Mutating a minibinder against a bacterial CBS domain-containing protein

The target is a bacterial CBS domain-containing protein: MKIREIMTRDVQTVRPDDSIRRAAQLMDQLNVGILPVCEGRDLVGVVTDRDITVRAISAGKLPDRCKVAEVMTANPRYCYEDDPVGSVTELMAGQQIRRVPVVDRNDRLTGIVSLGDLATEAKNDRAVQGALERISSPSQPDRS

The starting design is a 78-residue minibinder: SNFKALGLDYIEAKERIKEYLESQGIDVEDLAIQLSEPIEGKPGWREVEVAVRVNGKWRIYRVIFKNKEVIEYKNLSQ

Structure prediction before any mutation:
Amino acid sequence: MKIREIMTRDVQTVRPDDSIRRAAQLMDQLNVGILPVCEGRDLVGVVTDRDITVRAISAGKLPDRCKVAEVMTANPRYCYEDDPVGSVTELMAGQQIRRVPVVDRNDRLTGIVSLGDLATEAKNDRAVQGALERISSPSQPDRS
Amino acid sequence: SNFKALGLDYIEAKERIKEYLESQGIDVEDLAIQLSEPIEGKPGWREVEVAVRVNGKWRIYRVIFKNKEVIEYKNLSQ
């Protein structure tokens, strides 16, 4: 099974020259803590709510003037739409991340894959289920 | 993209990684590139993280490209 079969294709992004205020507004609207950063369709980074808090707010930068490029992670982890699901499950478990940008062979953003997308497939795949349990339970998870 | 600065496309990069790891005795069943970063102070070098399927299981490896050639690996899953 390949990532393109389970990924979300409608991906909201920000540009490197957008303000961190705009990035924060979009995070709030979408109820997410991470956004892909793109020039057109080219994936150039990711920005998180932690990046904004730690790299801009703590430094006294104004939300309307500080740009996403100043706080973003320029070399994000990603996957390719042709990648097997198992490789991305291992990426999420190993890096303790819950959302991964998906690119085509030209490194252009084509989607995003989430822990929820993988959890839906886990009903039918024991290897995926095992990897998801490592992500979901760093402590004992007897409360569901 | 992350490999075009080296003169490689994504497929060529995967082939170079597979060939190198097999030359080191690793039976590569499949692989997926997940990170590519330039190395500070070393033009033409990149650090790449790759998921490699070995004996039915996915393992995370780090490989180093020097220009078009893989010159080093480490199994990060251990």

The site combines target loops, including N75, R77, Y78, Y80, D83, R105 and D107, with a helix bearing G86, S87, E90 and L91. The binder's first strand lies across it, pairing backbone to backbone with target Y78. All structures and binding effects here come from computer prediction, not laboratory measurement.

1. What does E to R at position 37 do to binding strength? Binder E37, on the first strand, rests against target N75. Predicted binding strength increases, and this mutant becomes the running best. Arginine keeps that contact but sits near the like charge of target R77, so the contacts do not explain the gain.

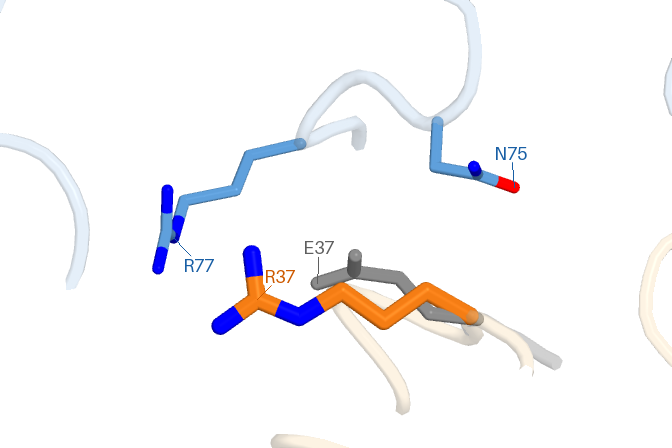
E to R at position 37 beside target N75 and R77, with the old side chain gray, the new one orange and target residues blue. In every panel, a dashed line is a polar contact in that particular model; only those that persist from model to model count as bonds in the text.

2. How does affinity respond to N to E at position 2, A to G at 32, Q to R at 34 and E to D at 49? Binder N2 hydrogen-bonds to target Y78 and D107, A32 touches target D83, and E49 forms a salt bridge with target R77. Binder Q34 makes the backbone pairing, hydrogen-bonds to the backbone of target S87 and touches target L91. Predicted affinity falls sharply. No reliable pose emerges, and the blame cannot be divided.

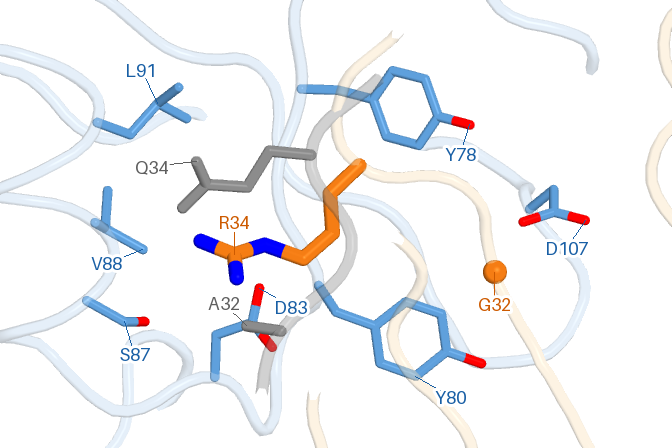
Q to R at position 34 and A to G at 32, with target Y78, D83, S87 and L91.

3. Is Y in place of E at position 49 a gain or a loss? Binder E49, on the second strand, pairs with target R77. It is a large predicted loss, leaving the binder's placement uncertain. Tyrosine is neutral and bulkier, so the missing salt bridge is a likely cause.

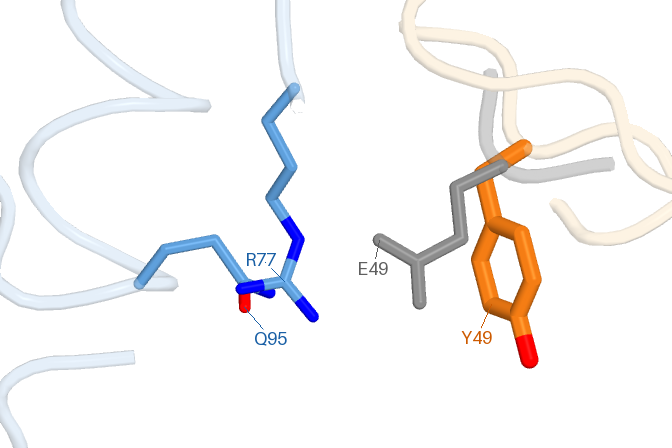
E to Y at position 49, with target R77 and Q95.

4. Is binding increased, decreased or unchanged by A to Q at position 32 and P to V at 38? Binder A32 sits against target D83, while P38 grazes target N75. Computed binding is greatly decreased, with no dependable pose. Glutamine may crowd a tight spot, though losing proline could also matter.

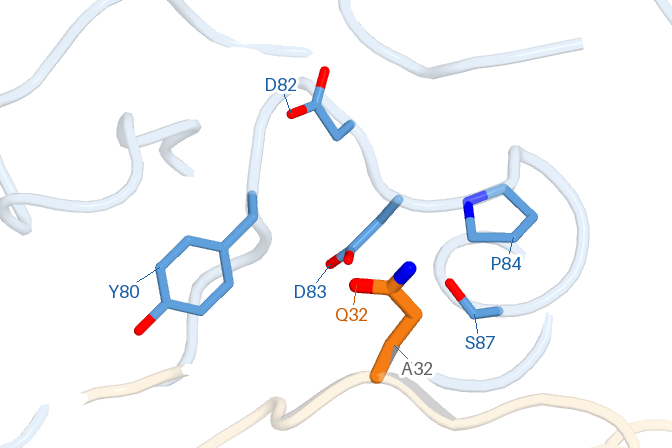
A to Q at position 32, overlaid on the running best's pose, with target Y80, D83 and P84.

5. Does S to G at position 1 make a better binder? Binder S1 touches and hydrogen-bonds to target D107. No, the two are predicted to be on par, and the running best stays. Glycine only brushes D107, suggesting that this terminal hydrogen bond contributes little.

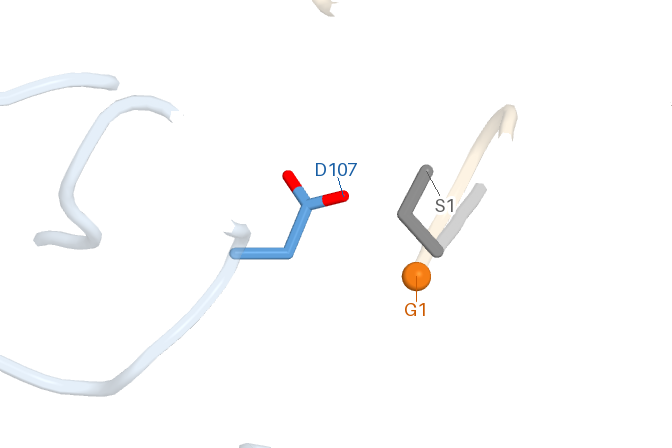
S to G at position 1, with target D107.

6. What happens to binding strength with S to T at position 36 and A to D at 51? Binder S36 skims target N75 and Y78, and A51 lies against target S87. Modelled binding strength drops steeply, and the pose is unresolved. Pressing a charge against the target helix may be costly, but neither mutation is tested alone.

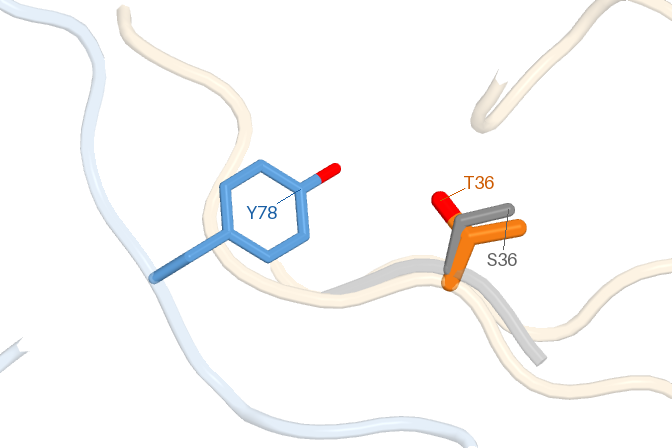
S to T at position 36, overlaid on the running best's pose, with target Y78.

7. How do I to D at position 11 and W to F at 58 affect affinity? Binder I11, in the second helix, touches target R105, while W58, on the third strand, covers target P84, G86, S87 and E90. Predicted affinity increases, and both mutations carry forward. Aspartate forms a salt bridge with R105, and phenylalanine covers the same patch as tryptophan, although binder Y10 loses its hydrogen bond to target D83. The charge pair is a plausible reason, but the smaller ring may contribute.

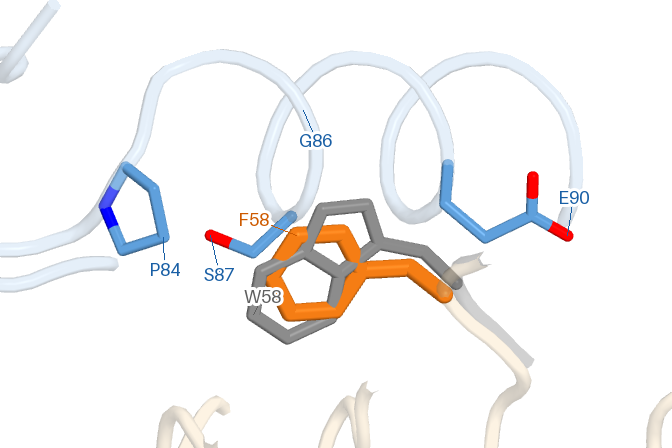
W to F at position 58, with target P84, G86, S87 and E90.

8. Do K to A at position 4, A to S at 5, S to F at 36 and I to Q at 60 bring a gain or a loss? Binder K4 and A5 have no lasting target contact, S36 grazes target N75 and Y78, and I60 leans on target E90. They bring a predicted gain, and all four join the running best. Positions 4, 5 and 36 engage the target no more than before, while Q60 brushes target E90, L91, G94 and Q95. Binder S1 now meets target N106, and I33 meets target Y80, but binder N2 and L35 shed some contacts. The binder may settle differently, though no single mutation can be credited.

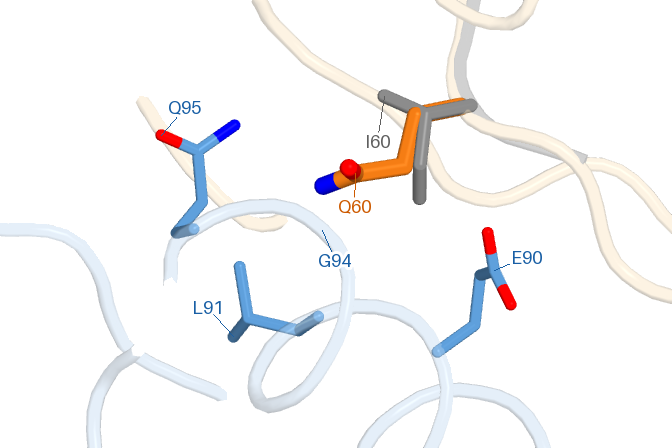
I to Q at position 60, with target E90, L91, G94 and Q95.

9. Does binding rise, fall or hold with L to K at position 35, F to S at 36, I to V at 71 and E to S at 72? Binder L35 rests on target R77, F36 skims target N75 and Y78, and the other two make no persistent contact. Predicted binding falls. Lysine touches target N75 and R77, placing two positive charges together. Repulsion is possible, although binder R37 tolerates the same neighbor and the other mutations may contribute.

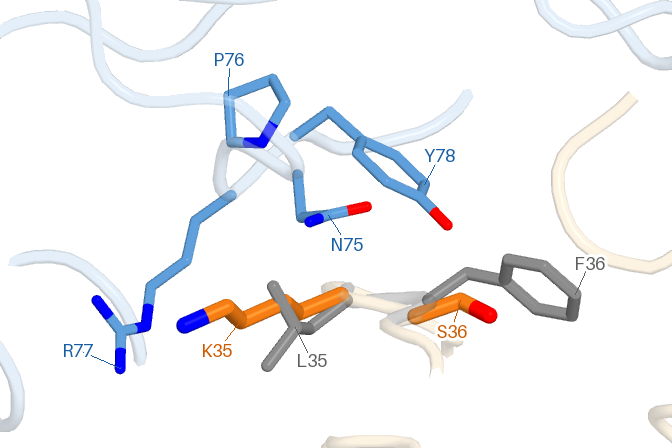
L to K at position 35 and F to S at 36, with target N75, R77 and Y78.

10. Does F to Y at position 58 improve on the running best? Binder F58 covers target P84, G86, S87 and E90. No, predicted binding is about the same, so phenylalanine stays. Tyrosine keeps all but P84, and binder A32 loses touch with target D83. A similar ring apparently serves about as well.

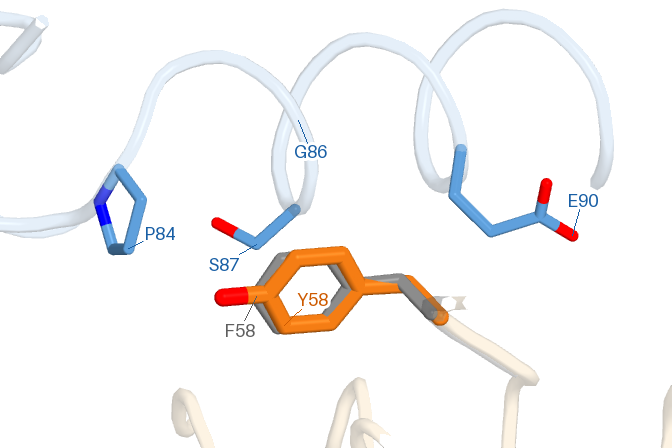
F to Y at position 58, with target P84, G86, S87 and E90.

11. How does binding strength change with N to R at position 2 and F to I at 58? Binder N2 hydrogen-bonds to target Y78 and D107, and F58 spans the target patch from P84 to E90. Computed binding strength decreases greatly. Arginine trades the Y78 hydrogen bond for one to the backbone of target L43 and adds a salt bridge with D107, while isoleucine reaches only E90. Losing the ring's broad coverage may outweigh the new polar contacts.

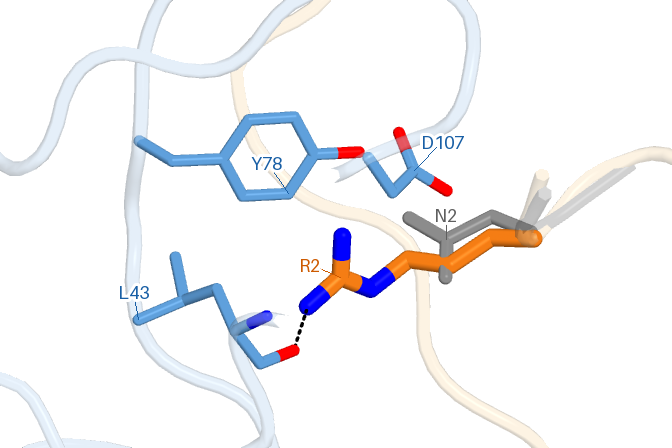
N to R at position 2, with target L43, Y78 and D107.

12. What is the effect on affinity of Y to V at position 10, A to D at 32, and F to W at both 36 and 58? Binder Y10 lies against target Y80 and R105, A32 meets target D83, F36 grazes target N75 and Y78, and F58 covers the helix patch. Predicted affinity plunges, with no trustworthy pose. Aspartate may repel D83, and valine may leave a gap. Tryptophan at 58 seems a less likely cause, since the starting design accommodates it.

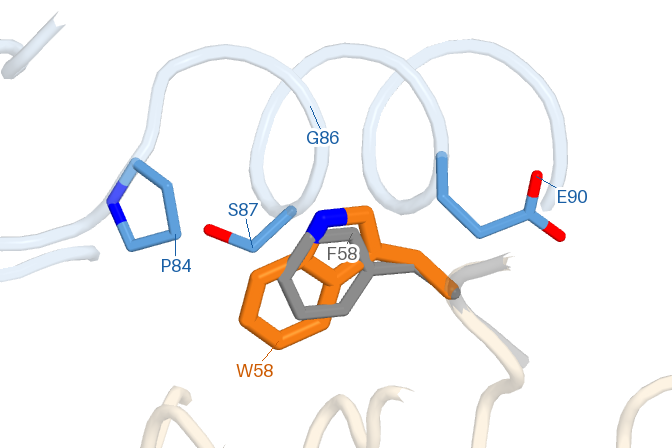
F to W at position 58, overlaid on the running best's pose, with target P84, G86, S87 and E90.

13. Is it a gain or a loss to combine N to Q at position 2, Y to W at 10, L to V at 35 and R to G at 37? Binder N2 contacts target Y78 and D107, Y10 meets target Y80 and R105, L35 touches target R77, and R37 hydrogen-bonds to the backbone of target N75. It is a large predicted loss. The first three replacements keep their partners, but glycine hardly reaches N75, and binder S1 leaves target N106. The lost hydrogen bond and a floppier strand may be responsible.

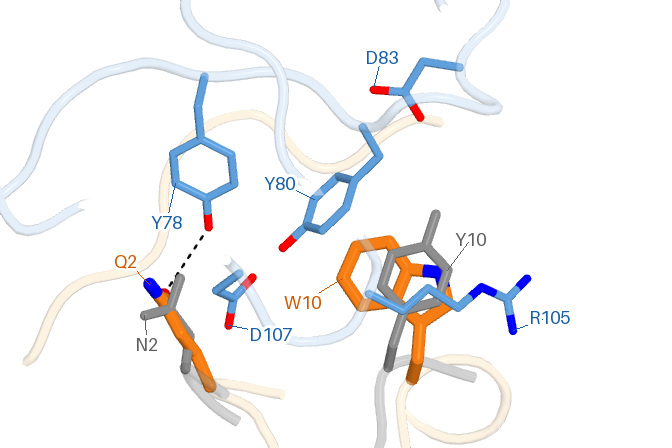
N to Q at position 2 and Y to W at 10, with target Y78, Y80, R105 and D107.

14. Is binding increased, decreased or unchanged by I to L at position 33, Q to I at 34, F to I at 58 and Q to T at 60? Binder I33 touches target Y80, Q34 engages target Y78, S87 and L91, F58 covers the helix patch, and Q60 skims that helix. Modelled binding is sharply decreased, without a settled pose. Isoleucine offers neither glutamine's side-chain hydrogen bonding nor phenylalanine's flat face, and either absence could matter.

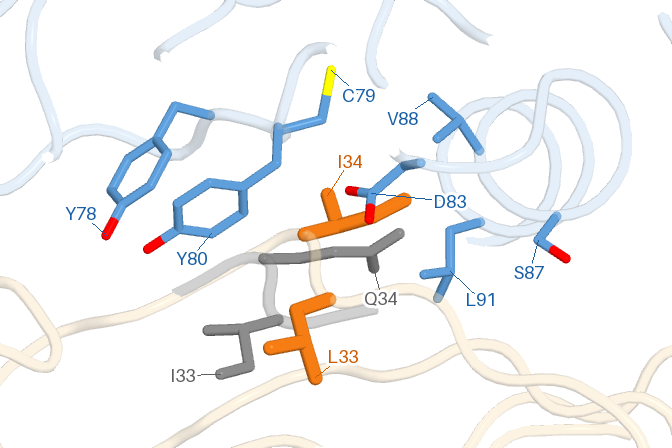
Q to I at position 34 and I to L at 33, with target Y78, Y80, S87 and L91.

15. Do E to T at position 49 and F to I at 58 give a better binder? Binder E49 pairs with target R77, and F58 sits on the helix patch. No, this mutant is predicted to bind far more poorly and cannot be placed reliably. Losing both the charge and the ring probably hurts, consistent with mutants 3 and 11.

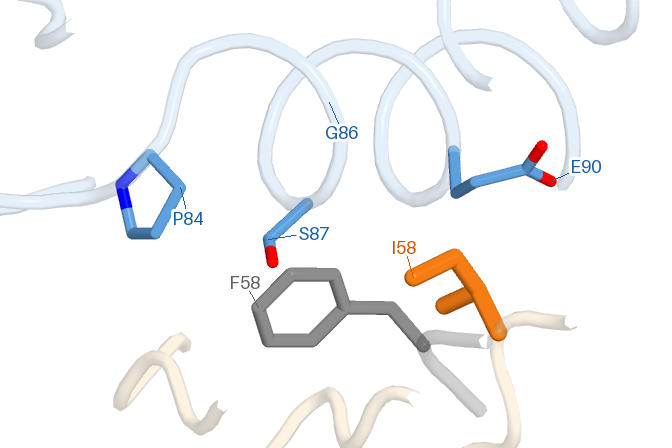
F to I at position 58, with target P84, G86, S87 and E90.

16. What do A to I at position 32, Q to F at 34, E to I at 49 and A to V at 51 do to binding strength? Binder A32 and A51 touch target D83 and S87 respectively, Q34 hydrogen-bonds to target Y78 and S87, and E49 pairs with target R77. Predicted binding strength falls steeply, and no clear pose appears. These greasy side chains probably remove polar pairings and crowd close contacts.

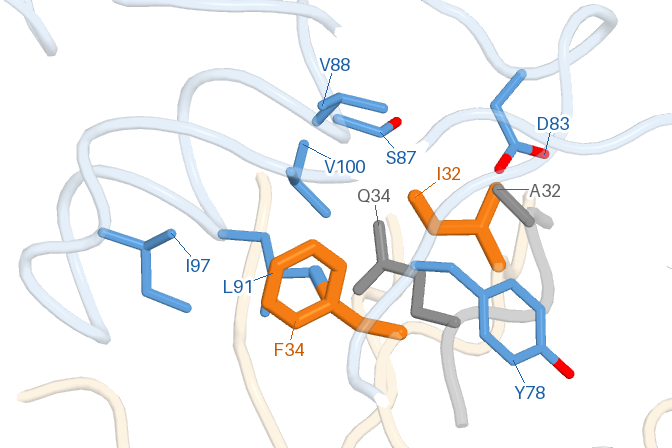
Q to F at position 34 and A to I at 32, with target Y78, D83, S87 and L91.

The overall best is mutant 8, which has a confidently modelled interface and is predicted to bind far better than the start. Its new residues are A4, S5, D11, F36, R37, F58 and Q60.

Its sequence is: SNFASLGLDYDEAKERIKEYLESQGIDVEDLAIQLFRPIEGKPGWREVEVAVRVNGKFRQYRVIFKNKEVIEYKNLSQ

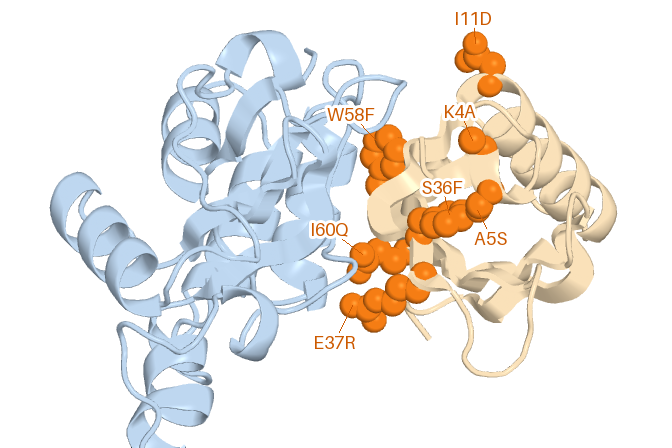
The final complex, with the target pale blue, the binder pale orange and side chains that differ from the start as orange spheres.

Against this target, the predictions favor a binder strand paired with target Y78, with binder Q34 reaching the backbone of target S87, I33 and L35 resting on target Y80 and R77, and R37 meeting target N75. They favor acidic residues facing the target's arginines: binder E49 for R77 and, less certainly, D11 for R105. Phenylalanine or tyrosine suits binder position 58 over the helix, while binder Y10 covers target Y80 and N2 hydrogen-bonds to target Y78 and D107.

The predictions disfavor replacing binder E49. On evidence from combined mutations only, they also argue against replacing Q34, adding bulk or charge at 32 and 51, and placing lysine at 35, glycine at 37 or isoleucine at 58.